Binder edits against the cobalamin biosynthesis protein CbiX

The target was CbiX, a cobalamin biosynthesis protein from an unclassified Acidiferrobacter, though the sequence may cover only one domain. Its site spanned helical segments and neighboring loops, with both nonpolar and charged side chains.

Target sequence: MSPDARRARRVPRGIVTGGEGHLLVAHGSSDTRWRAPFEELARRLACRHPACPVVLSYLERAAPDVPRALSDLYHRGCRQIRVSPLFLSHGRHLQHDLPDLLADARRRHPDLIIVCAPALGERQDFLAALLAVLA

Starting minibinder, 90 residues: QNVFDFEELGLDEDEREDYLMMMLLMAADTYRRLKRLPANPRTARRQRRQKRLLRKMLEVFLNGGDDEKFVKYFREFQEEAEKVEEEAAQ

Predicted starting complex, target first:
Amino acid sequence: MSPDARRARRVPRGIVTGGEGHLLVAHGSSDTRWRAPFEELARRLACRHPACPVVLSYLERAAPDVPRALSDLYHRGCRQIRVSPLFLSHGRHLQHDLPDLLADARRRHPDLIIVCAPALGERQDFLAALLAVLA
Amino acid sequence: QNVFDFEELGLDEDEREDYLMMMLLMAADTYRRLKRLPANPRTARRQRRQKRLLRKMLEVFLNGGDDEKFVKYFREFQEEAEKVEEEAAQ
Repeated sequence: MSPDARRARRVPRGIVTGGEGHLLVAHGSSDTRWRAPFEELARRLACRHPACPVVLSYLERAAPDVPRALSDLYHRGCRQIRVSPLFLSHGRHLQHDLPDLLADARRRHPDLIIVCAPALGERQDFLAALLAVLA
Repeated sequence: QNVFDFEELGLDEDEREDYLMMMLLMAADTYRRLKRLPANPRTARRQRRQKRLLRKMLEVFLNGGDDEKFVKYFREFQEEAEKVEEEAAQ
């Protein structure tokens, strides 16, 4: 049996799970008043899950942008990133930009696992929670 | 506070909808948090009003309604939330 065959039959060790990170994505605005409720959501989420880094990012007109936020989470040791797009609707000009940015991040970091949720306003659990509050 | 003046913010339609969604989410989360406080008759009455205001906000939001009414209900909700926190701290 050749040395290469022995090495090829070796089962890869399981993927070492890095920390889980949470990326929030909002449209963006240079106006701090517009950004305030998104920043407050990020603070509340971080308080509820202190072991999971939370980074708020923007598609435009505010920092950090999505590539920078993903890089930050990656360099902080996250290898699993949950992405939560904070949009009510699909957005007429942003439907495709986020998937492209995430695809780029996957290519740059093949060990990174990115799971992107639907837009917040389209999530069935979000709508159910609002209805439950109203019941 | 001018955080709720959409004309001064210059928002397009999608930005405005996202902003209203976030205000509604913050109000709902505040309501849930305050419901966990120890009950007394005074705060219970205020919390019923908060729930009613949340319902009105959601109705206006879902029907594509009057932003001015939405902001009015949100402001009233915040005032009730502050009083619940003060009364629960006594």

Every structure here, and every gain, loss or tie, was computed rather than measured. Each mutant was built on the template, meaning the best design up to that point, and compared with it. All edits refer to binder residues.

Mutant 1. The call for M22F was that predicted binding went down. In the binder's first helix, M22 had rested against target P37, F38 and L41. The mutant could not be docked with confidence, so its contacts were unknown, but a rigid ring may have been too bulky for space that flexible methionine fitted.

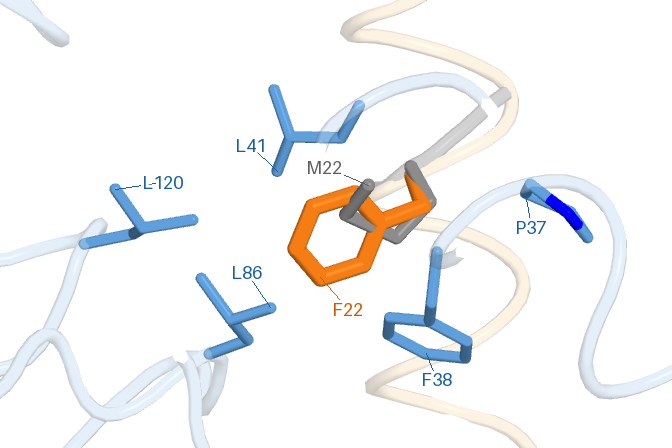
M22F beside target P37, F38, L41, L86 and L120, with the old side chain gray, the new one orange and target residues blue. Throughout, dashed lines are the polar contacts of just the one model drawn; only those that persist from model to model count as bonds in the text.

Mutant 2. In this model, L58I appeared to leave the binder better at binding the target. L58, in the second helix, had touched only target L134, whereas isoleucine also reached L130 and V133. Branching closer to the backbone probably suited this nonpolar patch. The edit entered the template.

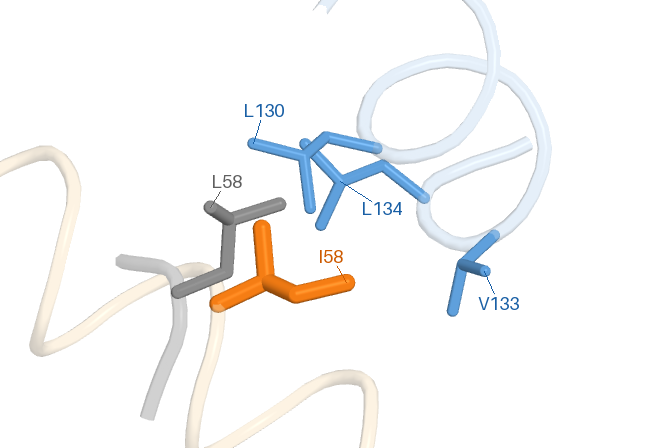
L58I with target L130, V133 and L134.

Mutant 3. F4H made predicted binding no different. Neither side chain at this loop position kept a lasting contact with the target, which probably explained the tie. The template kept F4.

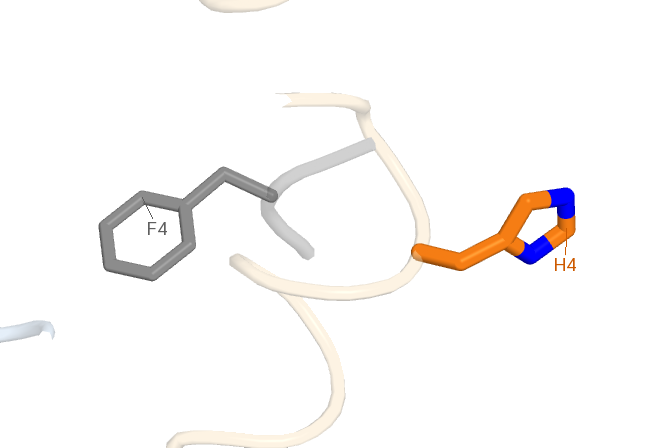
F4H, with the old binder laid onto the new pose and no target residue near enough to draw.

Mutant 4. By the model's reckoning, the M26L mutant was a far stronger binder than the template. Leucine kept this first-helix position's packing against target E40, L41 and R44 and its backbone hydrogen bond to R44, and added P37. A less flexible nonpolar side chain may have settled in more readily, though the contacts changed little for so large a gain. The edit was carried forward.

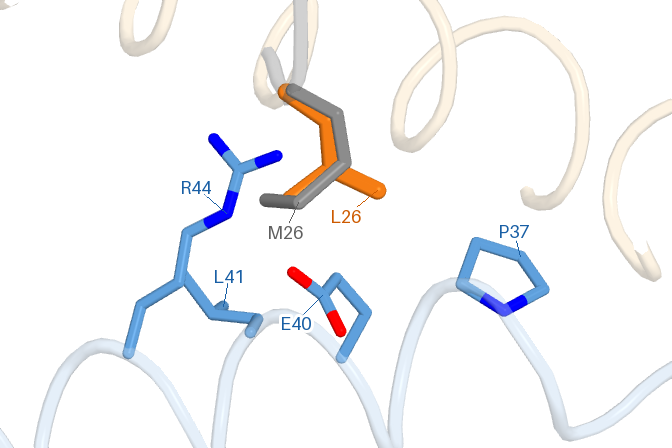
M26L with target P37, E40, L41 and R44.

Mutant 5. For D5N with M21A, the computed call was flat. Loop position 5 had no stable target contact either way. In the first helix, M21 had lain against target L86, F87, L88, L120 and F126; alanine retained only L88, and binder M22 and L25 both lost target L41. The contacts did not explain why shedding so much packing cost so little. Neither edit was kept.

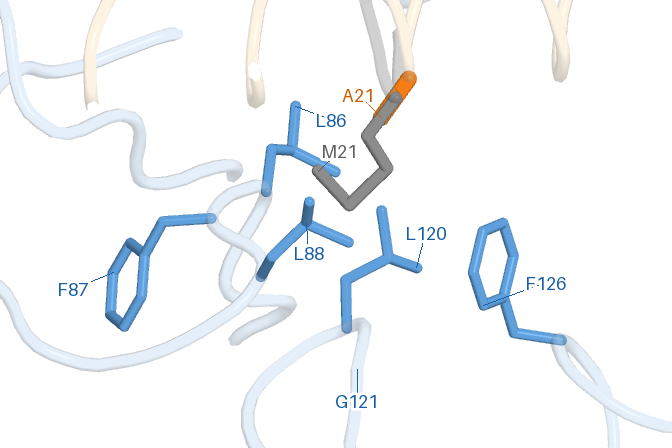
M21A with target L86, F87, L88, L120, G121 and F126.

Mutant 6. Y19I with I58Y appeared, in the model, to leave the binder far worse at binding. First-helix position 19 still met target W34 and P37. Tyrosine at 58 held target L130 and L134 but lost V133, which binder Y31 picked up. A large, polar-tipped ring may have fitted that patch poorly, but the ring removed at 19 could also have mattered.

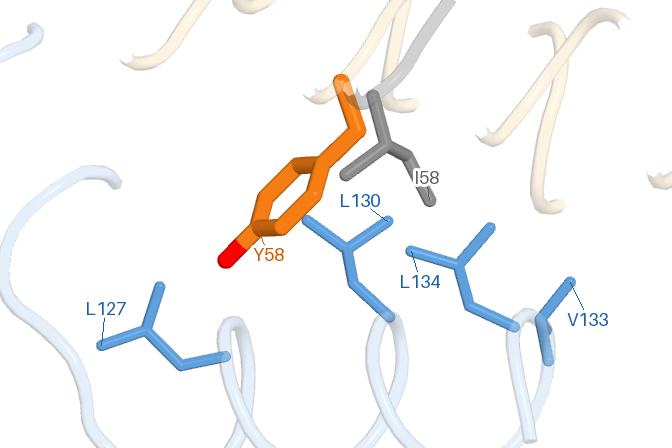
I58Y with target L127, L130, V133 and L134.

Mutant 7. T30V made predicted binding much weaker. T30, in the first helix, had hydrogen-bonded to target R44, which valine only grazed. The two side chains are nearly the same size, so the likely cause was the loss of the hydroxyl as a partner for arginine.

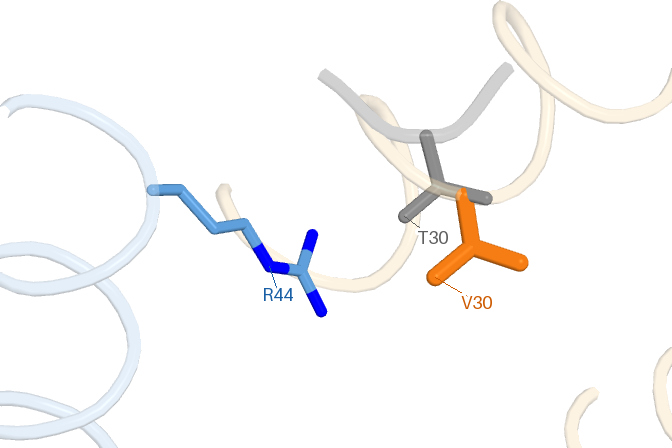
T30V with target R44.

Mutant 8. The model reckoned the mutant carrying Y19K and L62F a weaker binder than the template. Lysine, like tyrosine, lay against target W34 and P37. In the second helix, L62 had just brushed target L134, while phenylalanine reached F126, L127 and L130, and binder I58 lost target V133. The new ring may have disturbed its neighbor, or tyrosine may have covered W34 and P37 better; the pairing left this open.

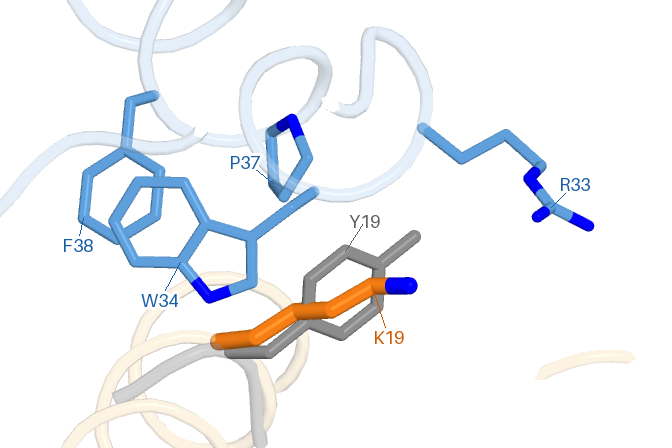
Y19K with target R33, W34, P37 and F38.

Mutant 9. The call for M22Q with R33E was that predicted binding fell sharply. Glutamine kept target P37, F38 and L41 but lost L86, which M22 touched in this template. At first-helix position 33, glutamate replaced a like-charge approach to target R48 with packing and a salt bridge. That looked favorable, making a polar amide among nonpolar residues the likelier cause, although neither edit was tested alone.

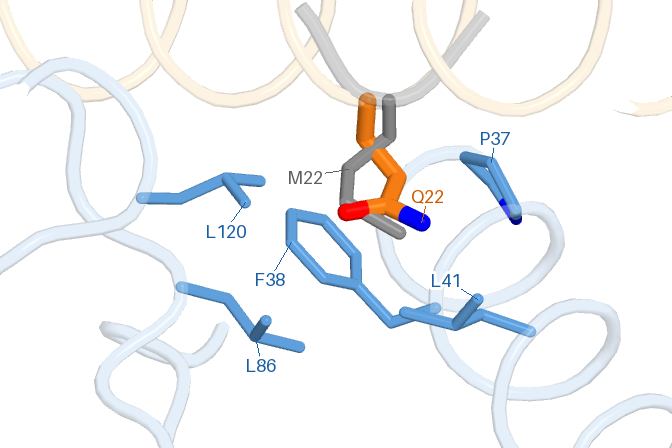
M22Q with target P37, F38, L41, L86 and L120.

Mutant 10. In this model, M22T seemed to leave the binder worse at binding. Threonine also retained target P37, F38 and L41 and lost L86. It probably filled less of the space while bringing a hydroxyl into oily surroundings.

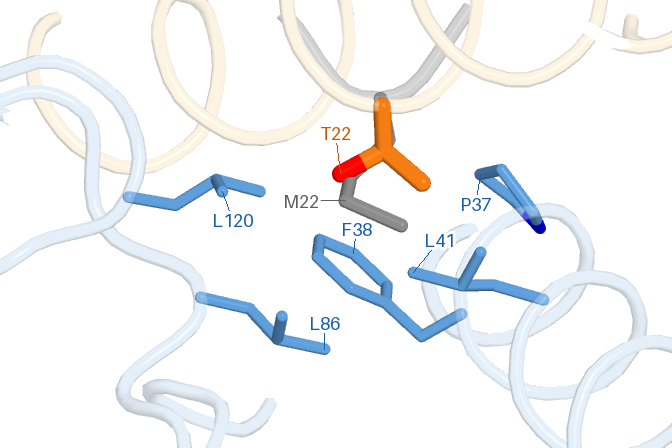
M22T with target P37, F38, L41, L86 and L120.

Mutant 11. V3F made no real difference to predicted binding. Valine in this loop had formed no persistent target contact, whereas phenylalanine lay against target A36, P37 and E40. Packing from a possibly mobile chain end may have been worth little, and the template kept V3.

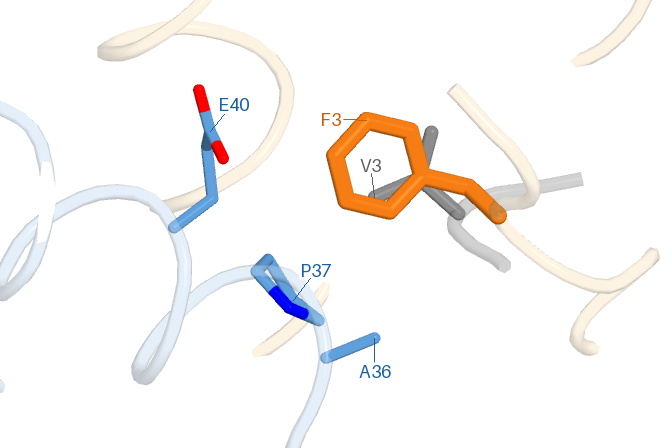
V3F with target A36, P37 and E40.

Mutant 12. By the model's reckoning, the mutant with D18N and M22Q bound far more weakly than the template. In the first helix, D18 had packed against target F87 and hydrogen-bonded to the L88 backbone, while M22 occupied its nonpolar pocket. No reliable pose emerged for the mutant. Both mutants containing M22Q had fared poorly, casting suspicion on glutamine, but removing the charge at 18 may have contributed.

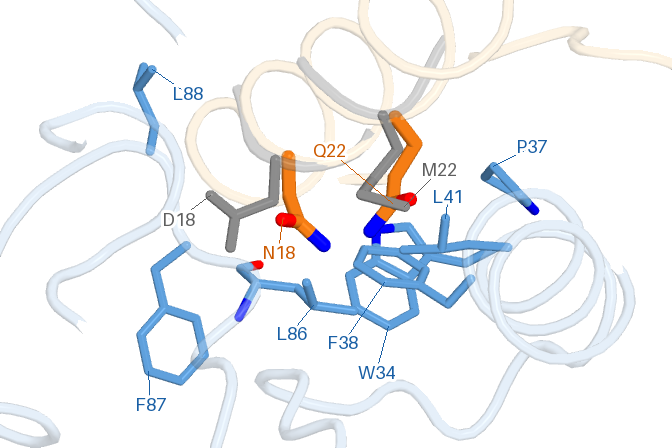
M22Q and D18N, laid onto the earlier design's pose, with target W34, P37, F38, L41, L86, F87 and L88.

Mutant 13. For L9M with M22I, the computed call was that binding went up. Loop residue L9 had touched only target R33 in this template; the longer methionine also reached D31 and W34. Isoleucine kept target P37, F38 and L41 and lost L86, just as threonine and glutamine had. This suggested that staying nonpolar mattered more than reaching L86, though neither edit could be credited alone. Both entered the template.

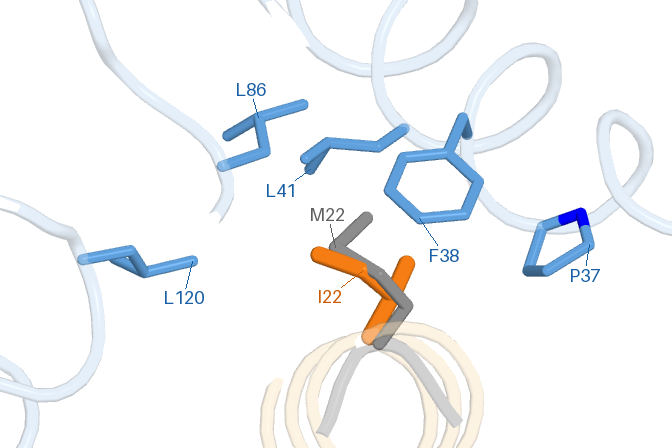
M22I with target P37, F38, L41, L86 and L120.

Mutant 14. In this model, K51R appeared to leave the binder no better or worse at binding. K51, in the second helix, had only skimmed target V133 and A135, while arginine hydrogen-bonded to the backbone of both. Such bonds at the target's chain end may simply have replaced bonds to water. The template kept K51.

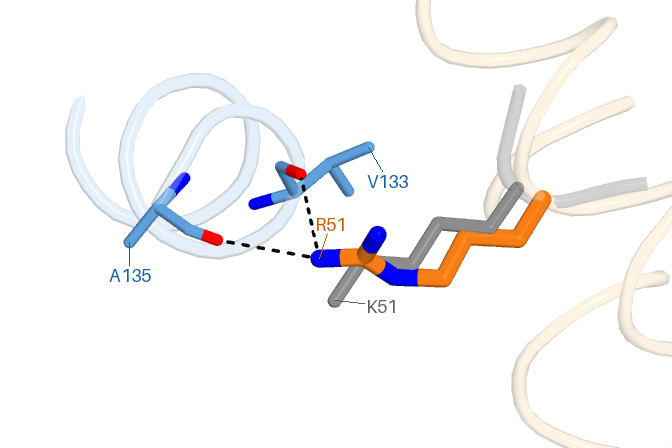
K51R with target V133 and A135.

Mutant 15. T30D left predicted binding about the same. Aspartate exchanged threonine's hydrogen bond to target R44 for a salt bridge. Set beside T30V, this suggested that R44 needed a polar partner, charged or not. T30 stayed.

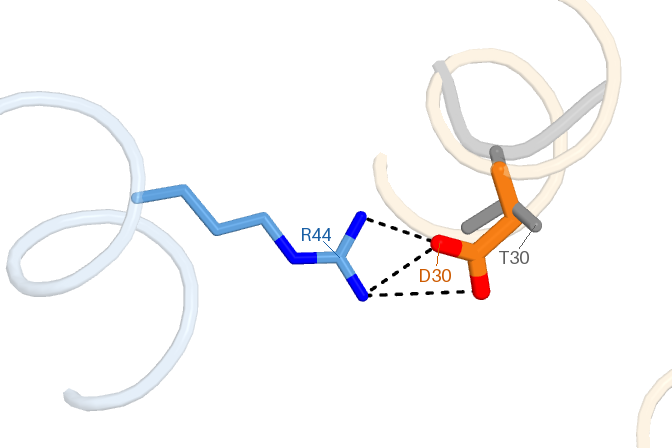
T30D with target R44.

Mutant 16. The model reckoned the mutant with L26I and F61Y a weaker binder than the template. Isoleucine kept target P37 and E40 and the backbone hydrogen bond to R44, but no longer packed against L41 or R44. In the second helix, F61 had rested on target L88, which tyrosine hardly reached. Binder R33 also moved its like-charge approach from target R48 to R44. Either loss of packing could have been responsible.

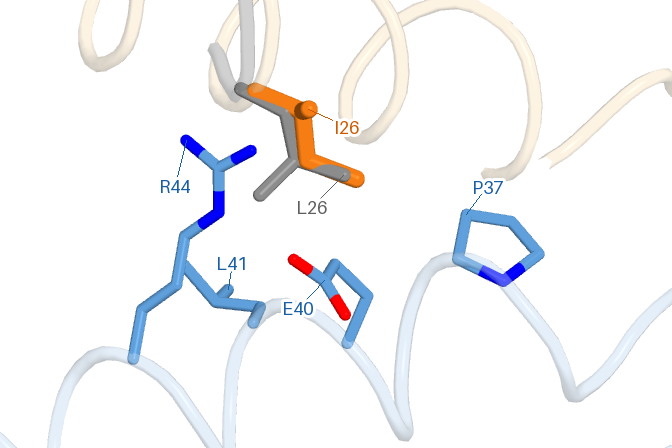
L26I with target P37, E40, L41 and R44.

The best design overall was mutant 13, carrying L9M, M22I, M26L and L58I. It was predicted to bind far better than the starting design, with a confidently modelled interface.

Final sequence: QNVFDFEEMGLDEDEREDYLMIMLLLAADTYRRLKRLPANPRTARRQRRQKRLLRKMIEVFLNGGDDEKFVKYFREFQEEAEKVEEEAAQ

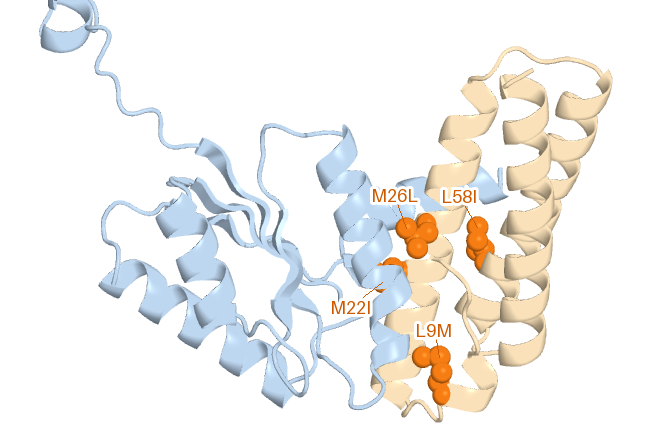
The final complex, with the target pale blue, the binder pale orange and side chains that differ from the start as orange spheres.

The predictions favored well-fitted aliphatic side chains at the heart of the interface: leucine at binder 26 against target P37, E40, L41 and R44, and isoleucine at binder 58 against target L130, V133 and L134. Binder 22, facing target P37, F38 and L41, suited methionine or isoleucine, the latter tested only alongside M9. Binder 30 needed a polar partner for target R44, either threonine or aspartate. Binder D18, Y19 and F61 looked worth keeping, though they were changed only in paired edits. The final model also retained salt bridges from binder E15 to target R61 and from binder D29 to target R44 and R48, neither position having been tested.

The predictions argued against phenylalanine or polar residues at binder 22 and valine at 30 and, less surely, against isoleucine at 26 and added aromatic bulk at 58 or 62. New contacts from positions 3 and 51 brought no computed gain, so fit and chemistry appeared to matter more than simply touching more of the target.